Scientist: Which surface does this nanobody cover on its target, a YokE-like PH domain-containing protein from Chloroflexota?

Target: MGDYNRSTKEISFEQITPDVMQSINQYIEKYNLGDILKDVSQCIISTSEKIKKGLFGGAGPKLLVQTAILTNRWLILADRVDQNAIYIRTMQLSDITVEDYEKSSFYKMIPDTGLNISGMVTDASENGTFFLPLGKDAAGDKFKEAVIRLVQEAKK

Starting binder: EVQLQASGGGLVQAGGSLRLSCAASGSISSRTIMAWYRQSPGKERELVAKSLGSRTDYADSVKGRFTISNDAAKNTVDLQMNSLKPEDTAVYYCNAQIFRLIGGWWLIKSVWGQGTQVTVSS

Folding the sequences together gives this model.
């Protein structure tokens, strides 16, 4: 956090790479999640490149490439860390709350852009707030607004 | 598994000083935001001071009178309160916001200590 050059671009569902999609499908099967990829609203790729030693003294990955799939009911994240392992996270939109990171109490101490996400994350062993980094760009802003809107709609 | 224990509260005359201490049961790292909050009766809990490594931030109402500091040897975060005023009367709470790397992603955990009462008499 705070030490990255971040960018986001919108992609189509079909542009998700086969290895990422395979990891997502294996996760869906492992946790018996059903048809969570139905009614896709938006897909993005976000890239975070560590630009220099900062507030966290070199902690965290040098390169993070995140694929996100947003549906009317689910947020699905596939995080490739340092061109190696892919980590999958899934959240029902009705089970989470979201906050624009720039409006959070963290922003003054650790400037960054993205979303704070709290609530029920599939297979999470700890409660807390997950930070979803997003580029300070048109695609990042569009995705952020879409997640906030759909989470609100999922709770009606 | 960090646990926080706040201590050092008490009764003090206006103009006096008091030092609060927050002991942590786990390591406090430069990646942890340590903070002191306070809550007066009938009011919402408010930030008093916070630190991240050498960076500090203070509420306007205490700036210049209160100092937050870390003591790595004692694994504590202290709040030195000088020039105390009756309006500083509150229950004071320490807080840690711990950043963990899980699966290449930052999880932010918030941990609260039990409060310690500070009463400033006029």
């Amino acid at each position: 956090m705070g030490d990255y050059n971040r960018s986001t671009k919108e992609i189509s569902f079909e542009q998700i790479t086969p290895d990422v999609m395979q990891s997502i499908n294996q996760y869906i099967e492992k946790y018996n999640l059903g048809d969570i990829l139905k009614d896709v609203s938006q897909c993005i790729i976000s890239t975070s490149e560590k630009i220099k030693k900062g507030l966290f003294g070199g902690a965290g990955p040098k390169l993070l490439v995140q694929t996100a799939i947003l549906t009317n009911r689910w947020l699905i994240l596939a995080d490739r860390v340092d061109q190696n392992a892919i980590y999958i996270r899934t959240m029902q939109l009705s089970d989470i709350t979201v906050e624009d990171y720039e409006k959070s109490s963290f922003y003054k101490m650790i400037p960054d852009t993205g979303l704070n996400i709290s609530g029920m994350v599939t297979d999470a062993s700890e409660n807390g707030t997950f930070f979803l980094p997003l580029g300070k760009d048109a695609a990042g802003d569009k995705f952020k607004e879409a997640v906030i809107r759909l989470v609100q709609e999922a709770k009606k | 598994e960090v646990q926080l224990q706040a201590s050092g509260g008490g009764l003090v005359q206006a103009g006096g000083s008091l030092r609060l201490s927050c002991a942590a049961s786990g390591s406090i790292s430069s990646r942890t935001i340590m903070a002191w909050y306070r809550q007066s009766p009938g009011k919402e809990r408010e930030l008093v001071a916070k630190s991240l490594g050498s960076r500090t931030d203070y509420a306007d109402s205490v700036k210049g009178r209160f100092t937050i500091s870390n003591d790595a040897a004692k694994n504590t975060v202290d709040l030195q309160m000088n020039s105390l005023k009756p309006e500083d009367t509150a229950v004071y709470y320490c807080n840690a916001q711990i950043f963990r790397l899980i699966g290449g992603w930052w999880l932010i955990k918030s941990v609260w200590g039990q409060g310690t009462q500070v009463t400033v008499s006029s």

Colleague: It covers exposed strands, including target R89 and T129 to F131, and a neighbouring greasy patch at F106, M109 and I110. Numbering is sequential along each chain, not an antibody scheme. Every structure and outcome here is computed, not measured.

Scientist: Binder L52, in CDR2, rests on target M109 and I110. Could L52Y tighten the hold?

Colleague: Yes, a tighter hold is predicted, so this mutant becomes the incumbent. Tyrosine meets the same residues, perhaps covering them more fully. Binder R31 also gains a salt bridge to target D112, so the cause is uncertain.

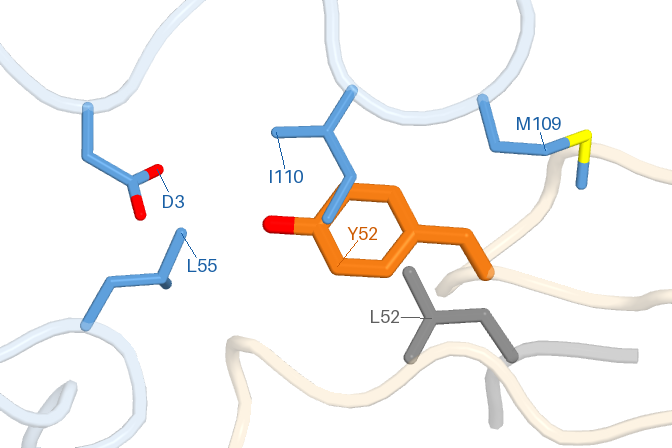
L52Y near target M109 and I110, with the old side chain gray, the new one orange and target residues blue. These views use one predicted model apiece and draw its polar contacts as dashes; the text counts only contacts that most of the models share.

Scientist: Binder R55 hydrogen-bonds to the target's M109 backbone and touches P111. Is R55K bad news?

Colleague: The predicted news is neutral, and the incumbent stays. Lysine keeps the charge and the bond, which apparently suffices.

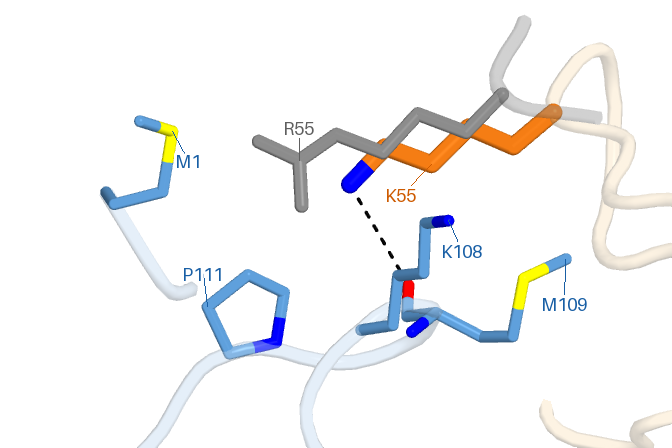
R55K beside target K108, M109 and P111.

Scientist: Binder Y52 covers target M109 and I110, while W105, in CDR3, lies against target L77, R89, M91, I117 and F130. How would you describe the impact of Y52F with W105E?

Colleague: Negligible, the predictions say, so neither is kept. Phenylalanine adds target L55 and F56. Glutamate forms a salt bridge with target R89 but sits near the negative D79, so gains and losses may cancel.

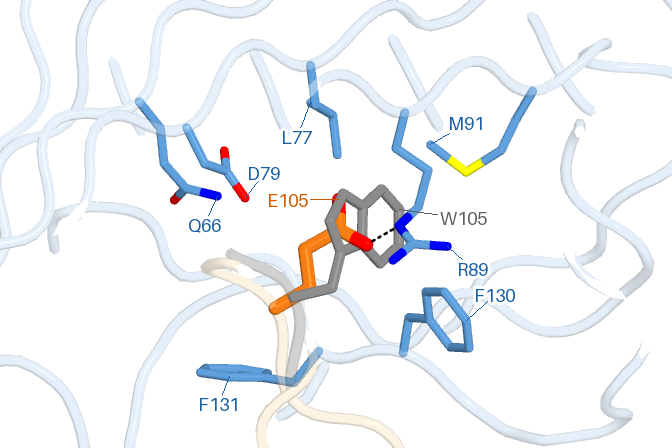
W105E among target D79, R89 and F130.

Scientist: Binder F99 contacts target Y101, F106 and I110; R100 pairs with target E126; G103 grazes target D79, Y87 and R89; L107 meets target E126, G128 and F130. Characterise F99Y, R100T, G103L and L107Y together.

Colleague: Predicted binding is severely impaired. No reliable pose emerges, so contacts cannot identify a culprit.

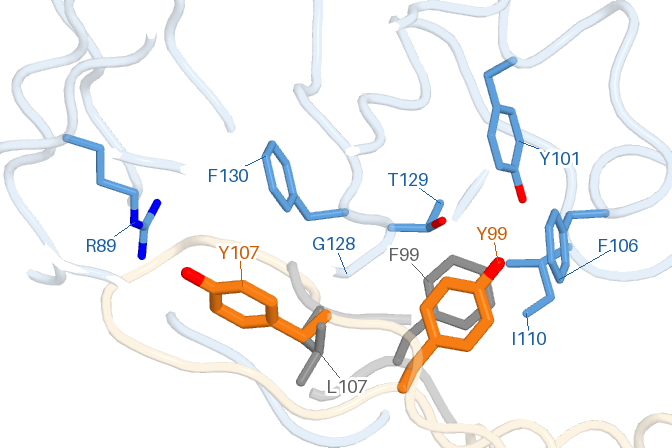
L107Y and F99Y with target Y101, F106, I110 and F130.

Scientist: Back on the incumbent, R55 bonds to the target's M109 backbone and F99 sits by target F106. Could R55G with F99Y tighten the hold?

Colleague: No, a far looser hold is predicted, again without a trustworthy pose. The recurring F99Y may put a hydroxyl somewhere greasy, but glycine also removes a bonding side chain.

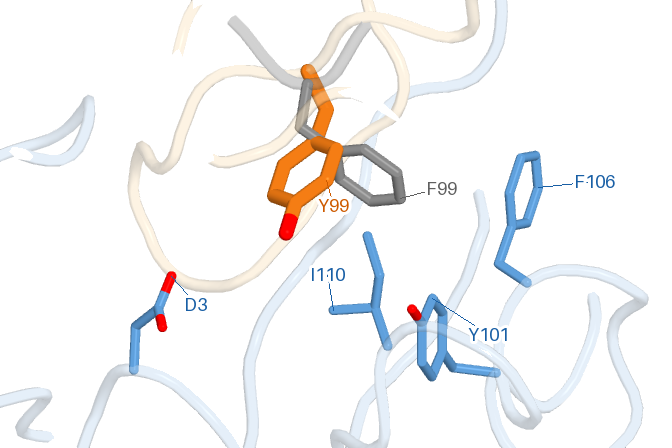
F99Y laid onto the earlier design's pose, near target Y101, F106 and I110.

Scientist: Binder G53 has no steady partner, R55 bonds to target M109, L101 touches target G60 and P61, and G103 skims the strands. Are G53R, R55K, L101F and G103R bad news?

Colleague: No, predicted binding rises sharply, and all four carry forward. Binder R53 pairs with target D3, K55 keeps its bond, and F101 extends to target L64 and V81. Binder R103 lies on target Y87 and hydrogen-bonds to S125 and, through a backbone contact, R89, despite the shared charge. Fuller coverage plausibly helps, though no mutation earns sole credit.

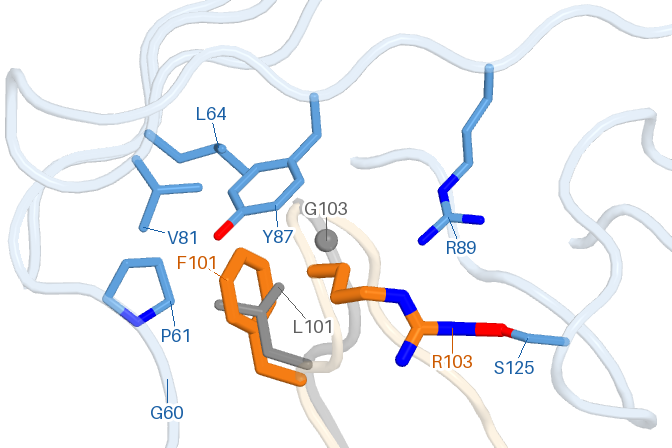
L101F and G103R with target L64, V81, Y87 and R89.

Scientist: Binder R31, in CDR1, pairs with target D3 and D112; F101 covers target G60, P61, L64 and V81; I102 touches target E126; G104 brushes target Y87. What is the impact of R31Y, F101I, I102L and G104R?

Colleague: Strongly negative, as modelled. Binder Y31 hydrogen-bonds to target D3 and R104 meets target Y87, but I101 reaches only target A59 and G60, and L102 has no steady partner. Binder R103 loses its bond to target R89. The loop probably seats less well.

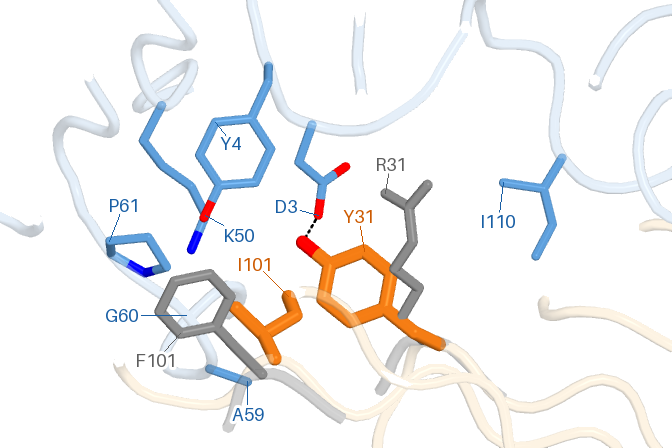
R31Y and F101I near target D3, A59, G60 and P61.

Scientist: Binder K50 bonds to the target's S105 backbone and touches M109, while F99 lies against target Y101, F106 and I110. Characterise K50N with F99N.

Colleague: Impaired binding is predicted. Binder N50 loses the bond and N99 makes no lasting contact. Asparagine seems too short for the first job and too polar for the second.

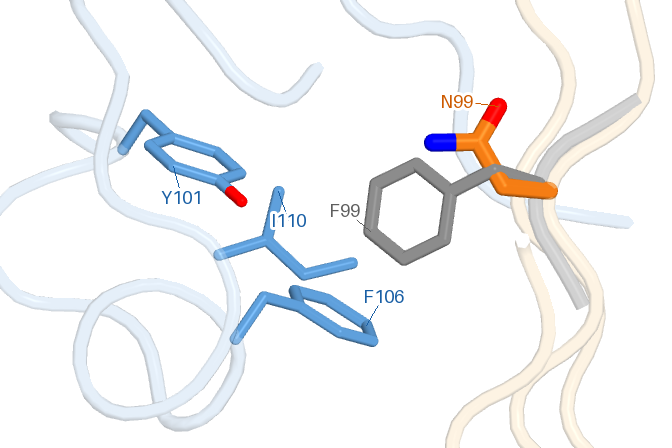
F99N beside target Y101, F106 and I110.

Scientist: Binder S30 grazes target A59, Y52 covers target M109 and I110, F101 spans target G60 to V81, and I102 touches target E126. Could S30G, Y52Q, F101L and I102Y tighten the hold?

Colleague: No, the computed hold is much looser. Binder G30 loses contact, Q52 keeps its partners, and Y102 adds target R89, F130 and S125. But L101 retains only target P61, and R103 loses its bond to target R89. Losing the two rings may outweigh the additions.

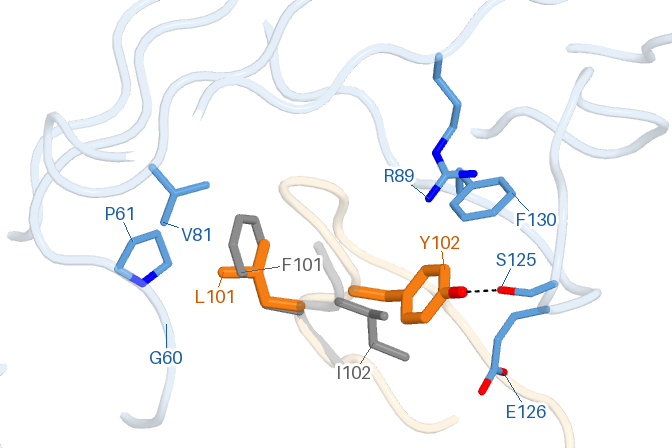
F101L and I102Y near target P61, R89, S125 and F130.

Scientist: Binder R31 pairs with target D3 and D112, close to the positive R6. Binder W105 contacts target L77, R89, M91 and F130. Are R31L and W105A bad news?

Colleague: No, predicted binding rises, and both join the incumbent. Leucine has no steady partner, alanine only brushes target R89 and F130, and binder R53 loses its salt bridge. These losses don't explain the gain, though relief of crowding or repulsion is possible.

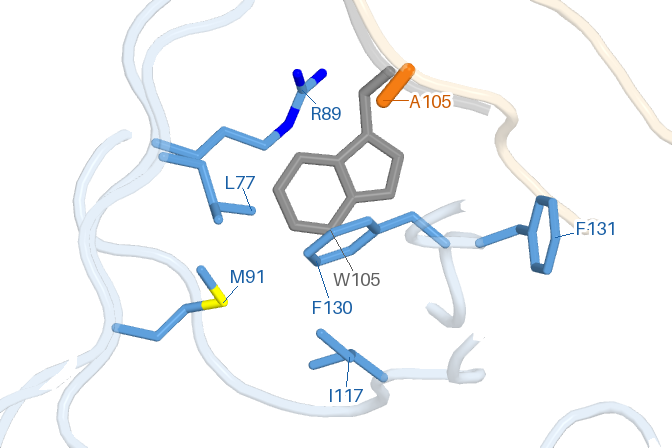
W105A facing target L77, R89, M91 and F130.

Scientist: Binder D57 pairs with target K108; R103 engages target Y87, R89, D123 and S125; G104 skims the strands; W106 covers target A59, G60 and F131. How would you describe D57Q, R103K, G104W and W106I?

Colleague: Very negative, by prediction. Binder Q57 and K103 hardly touch the target. Binder I106 keeps only target F131, including their backbone bond. Binder W104 meets target Y87 and R89, while F101 loses target L64 and V81, suggesting that the added bulk displaces the loop.

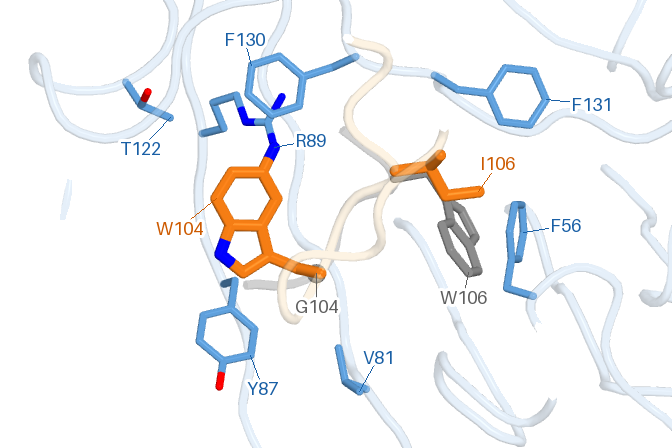
W106I and G104W with target Y87, R89 and F131.

Scientist: Binder S30 grazes target A59, D57 pairs with target K108, and G104 lies near target V81 and Y87. Binder I108 touches target F106 and bonds backbone to backbone with T129. Characterise S30A, D57F, G104I and I108E.

Colleague: Predicted binding is badly impaired, with no dependable pose. Crowding at binder 104 or burying a charge at 108 could be responsible.

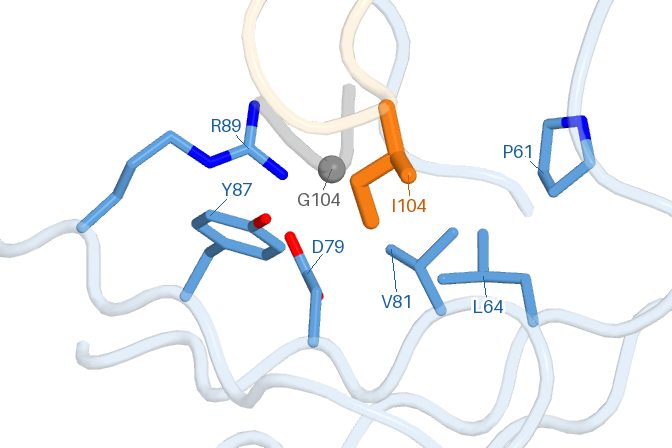
G104I among target L64, D79, V81 and Y87.

Scientist: Binder L31 lacks a steady partner, D57 pairs with target K108, Q97 touches target F106, and L107 meets target E126 and F130. Could L31I, D57E, Q97N and L107V tighten the hold?

Colleague: Yes, the modelled hold is tighter, and all four are kept. Binder N97 still touches target F106, but I31, E57 and V107 make only glancing contacts, and the salt bridge to target K108 goes. The contacts leave this gain unexplained.

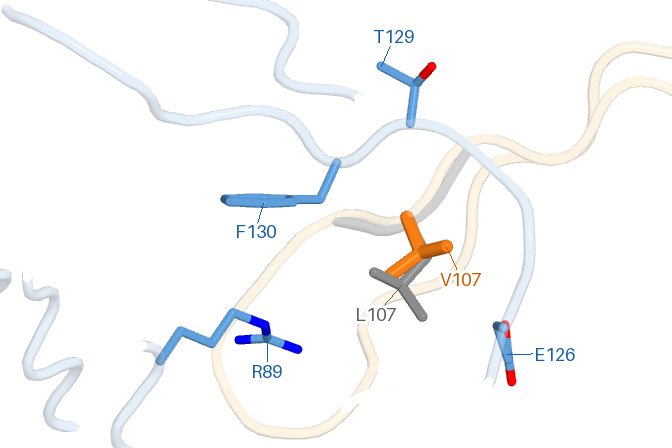
L107V beside target E126, T129 and F130.

Scientist: Binder Y52 still covers target M109 and I110. Is Y52F alone bad news?

Colleague: It's neutral in the predictions, so tyrosine stays. Phenylalanine keeps both partners and adds target F56, suggesting the hydroxyl matters little.

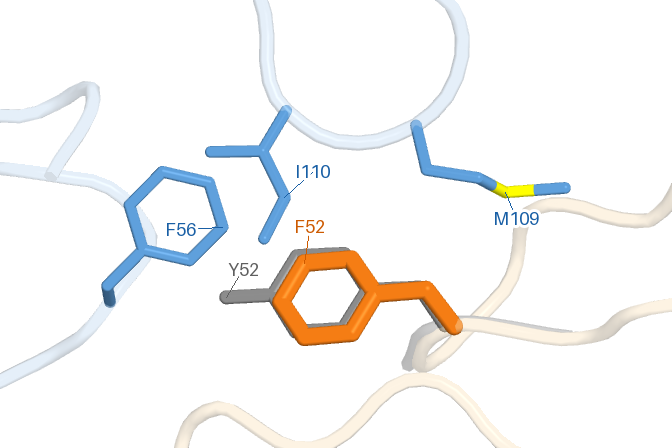
Y52F with target F56, M109 and I110.

Scientist: Besides Y52 on that patch, binder R103 engages target Y87 and R89, A105 touches target F130, and W106 covers target M1, A59, G60 and F131. What is the impact of Y52A, R103W, A105H and W106D?

Colleague: The predicted impact is strongly negative, and no credible pose remains. Stripping two rings from largely nonpolar surfaces is a plausible cause.

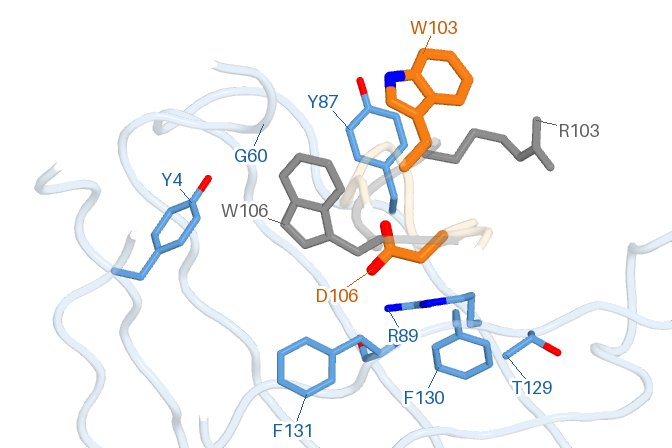
W106D and R103W near target G60, Y87, R89 and F131.

Scientist: Binder F101 covers target G60, P61, L64 and V81; I102 has a backbone bond to target R89; V107 grazes target F130; I108 meets target F106 and T129. Characterise F101E, I102F, V107L and I108V.

Colleague: Computed binding is impaired, so the incumbent stands. Binder F102 and V108 preserve their contacts and L107 rests on target F130, but E101 keeps only target G60. A charge probably suits that greasy spot poorly.

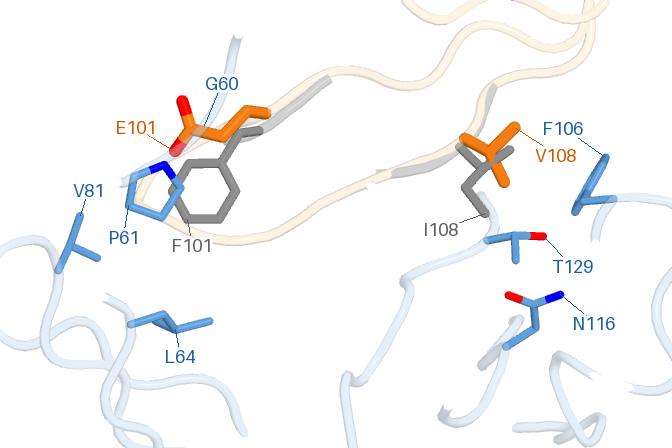
I108V and F101E with target G60, L64, V81, F106 and T129.

Scientist: Which design is best overall?

Colleague: The incumbent, carrying R31I, L52Y, G53R, R55K, D57E, Q97N, L101F, G103R, W105A and L107V. Its interface is confidently modelled, and its predicted binding far exceeds the start's.

Best design: EVQLQASGGGLVQAGGSLRLSCAASGSISSITIMAWYRQSPGKERELVAKSYRSKTEYADSVKGRFTISNDAAKNTVDLQMNSLKPEDTAVYYCNANIFRFIRGAWVIKSVWGQGTQVTVSS

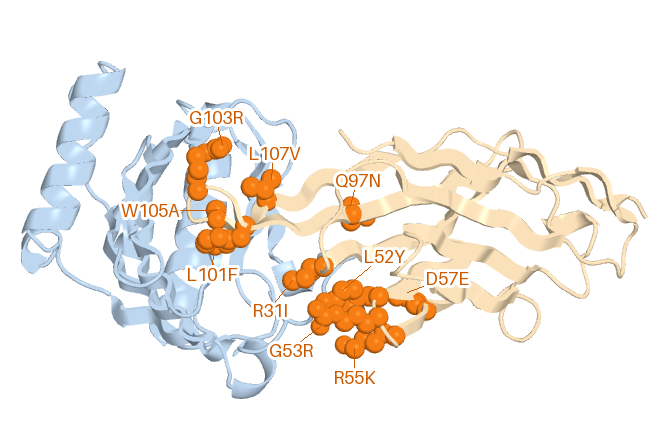
The final complex, with the target pale blue, the binder pale orange and side chains that differ from the start as orange spheres.

Scientist: What does this target want from a binder?

Colleague: The predictions favor nonpolar cover for target F106, M109 and I110, supplied by binder I33, F99 and tyrosine or phenylalanine at 52. Long, positive side chains at binder 50 and 55 reach the target backbone nearby.

Along the strands, they favor binder F101 against target L64 and V81, R103 over target Y87, and the hydrophobic W106 and I108, whose backbones pair with target F131 and T129. Alanine suffices at binder 105, and the salt bridges from 31 and 57 appear dispensable.

They disfavor bulk at binder 104, polar groups at 99, smaller side chains at 101 and 106, and acids at 101, 106 or 108. Those warnings all come from combined mutations, so each remains an inference.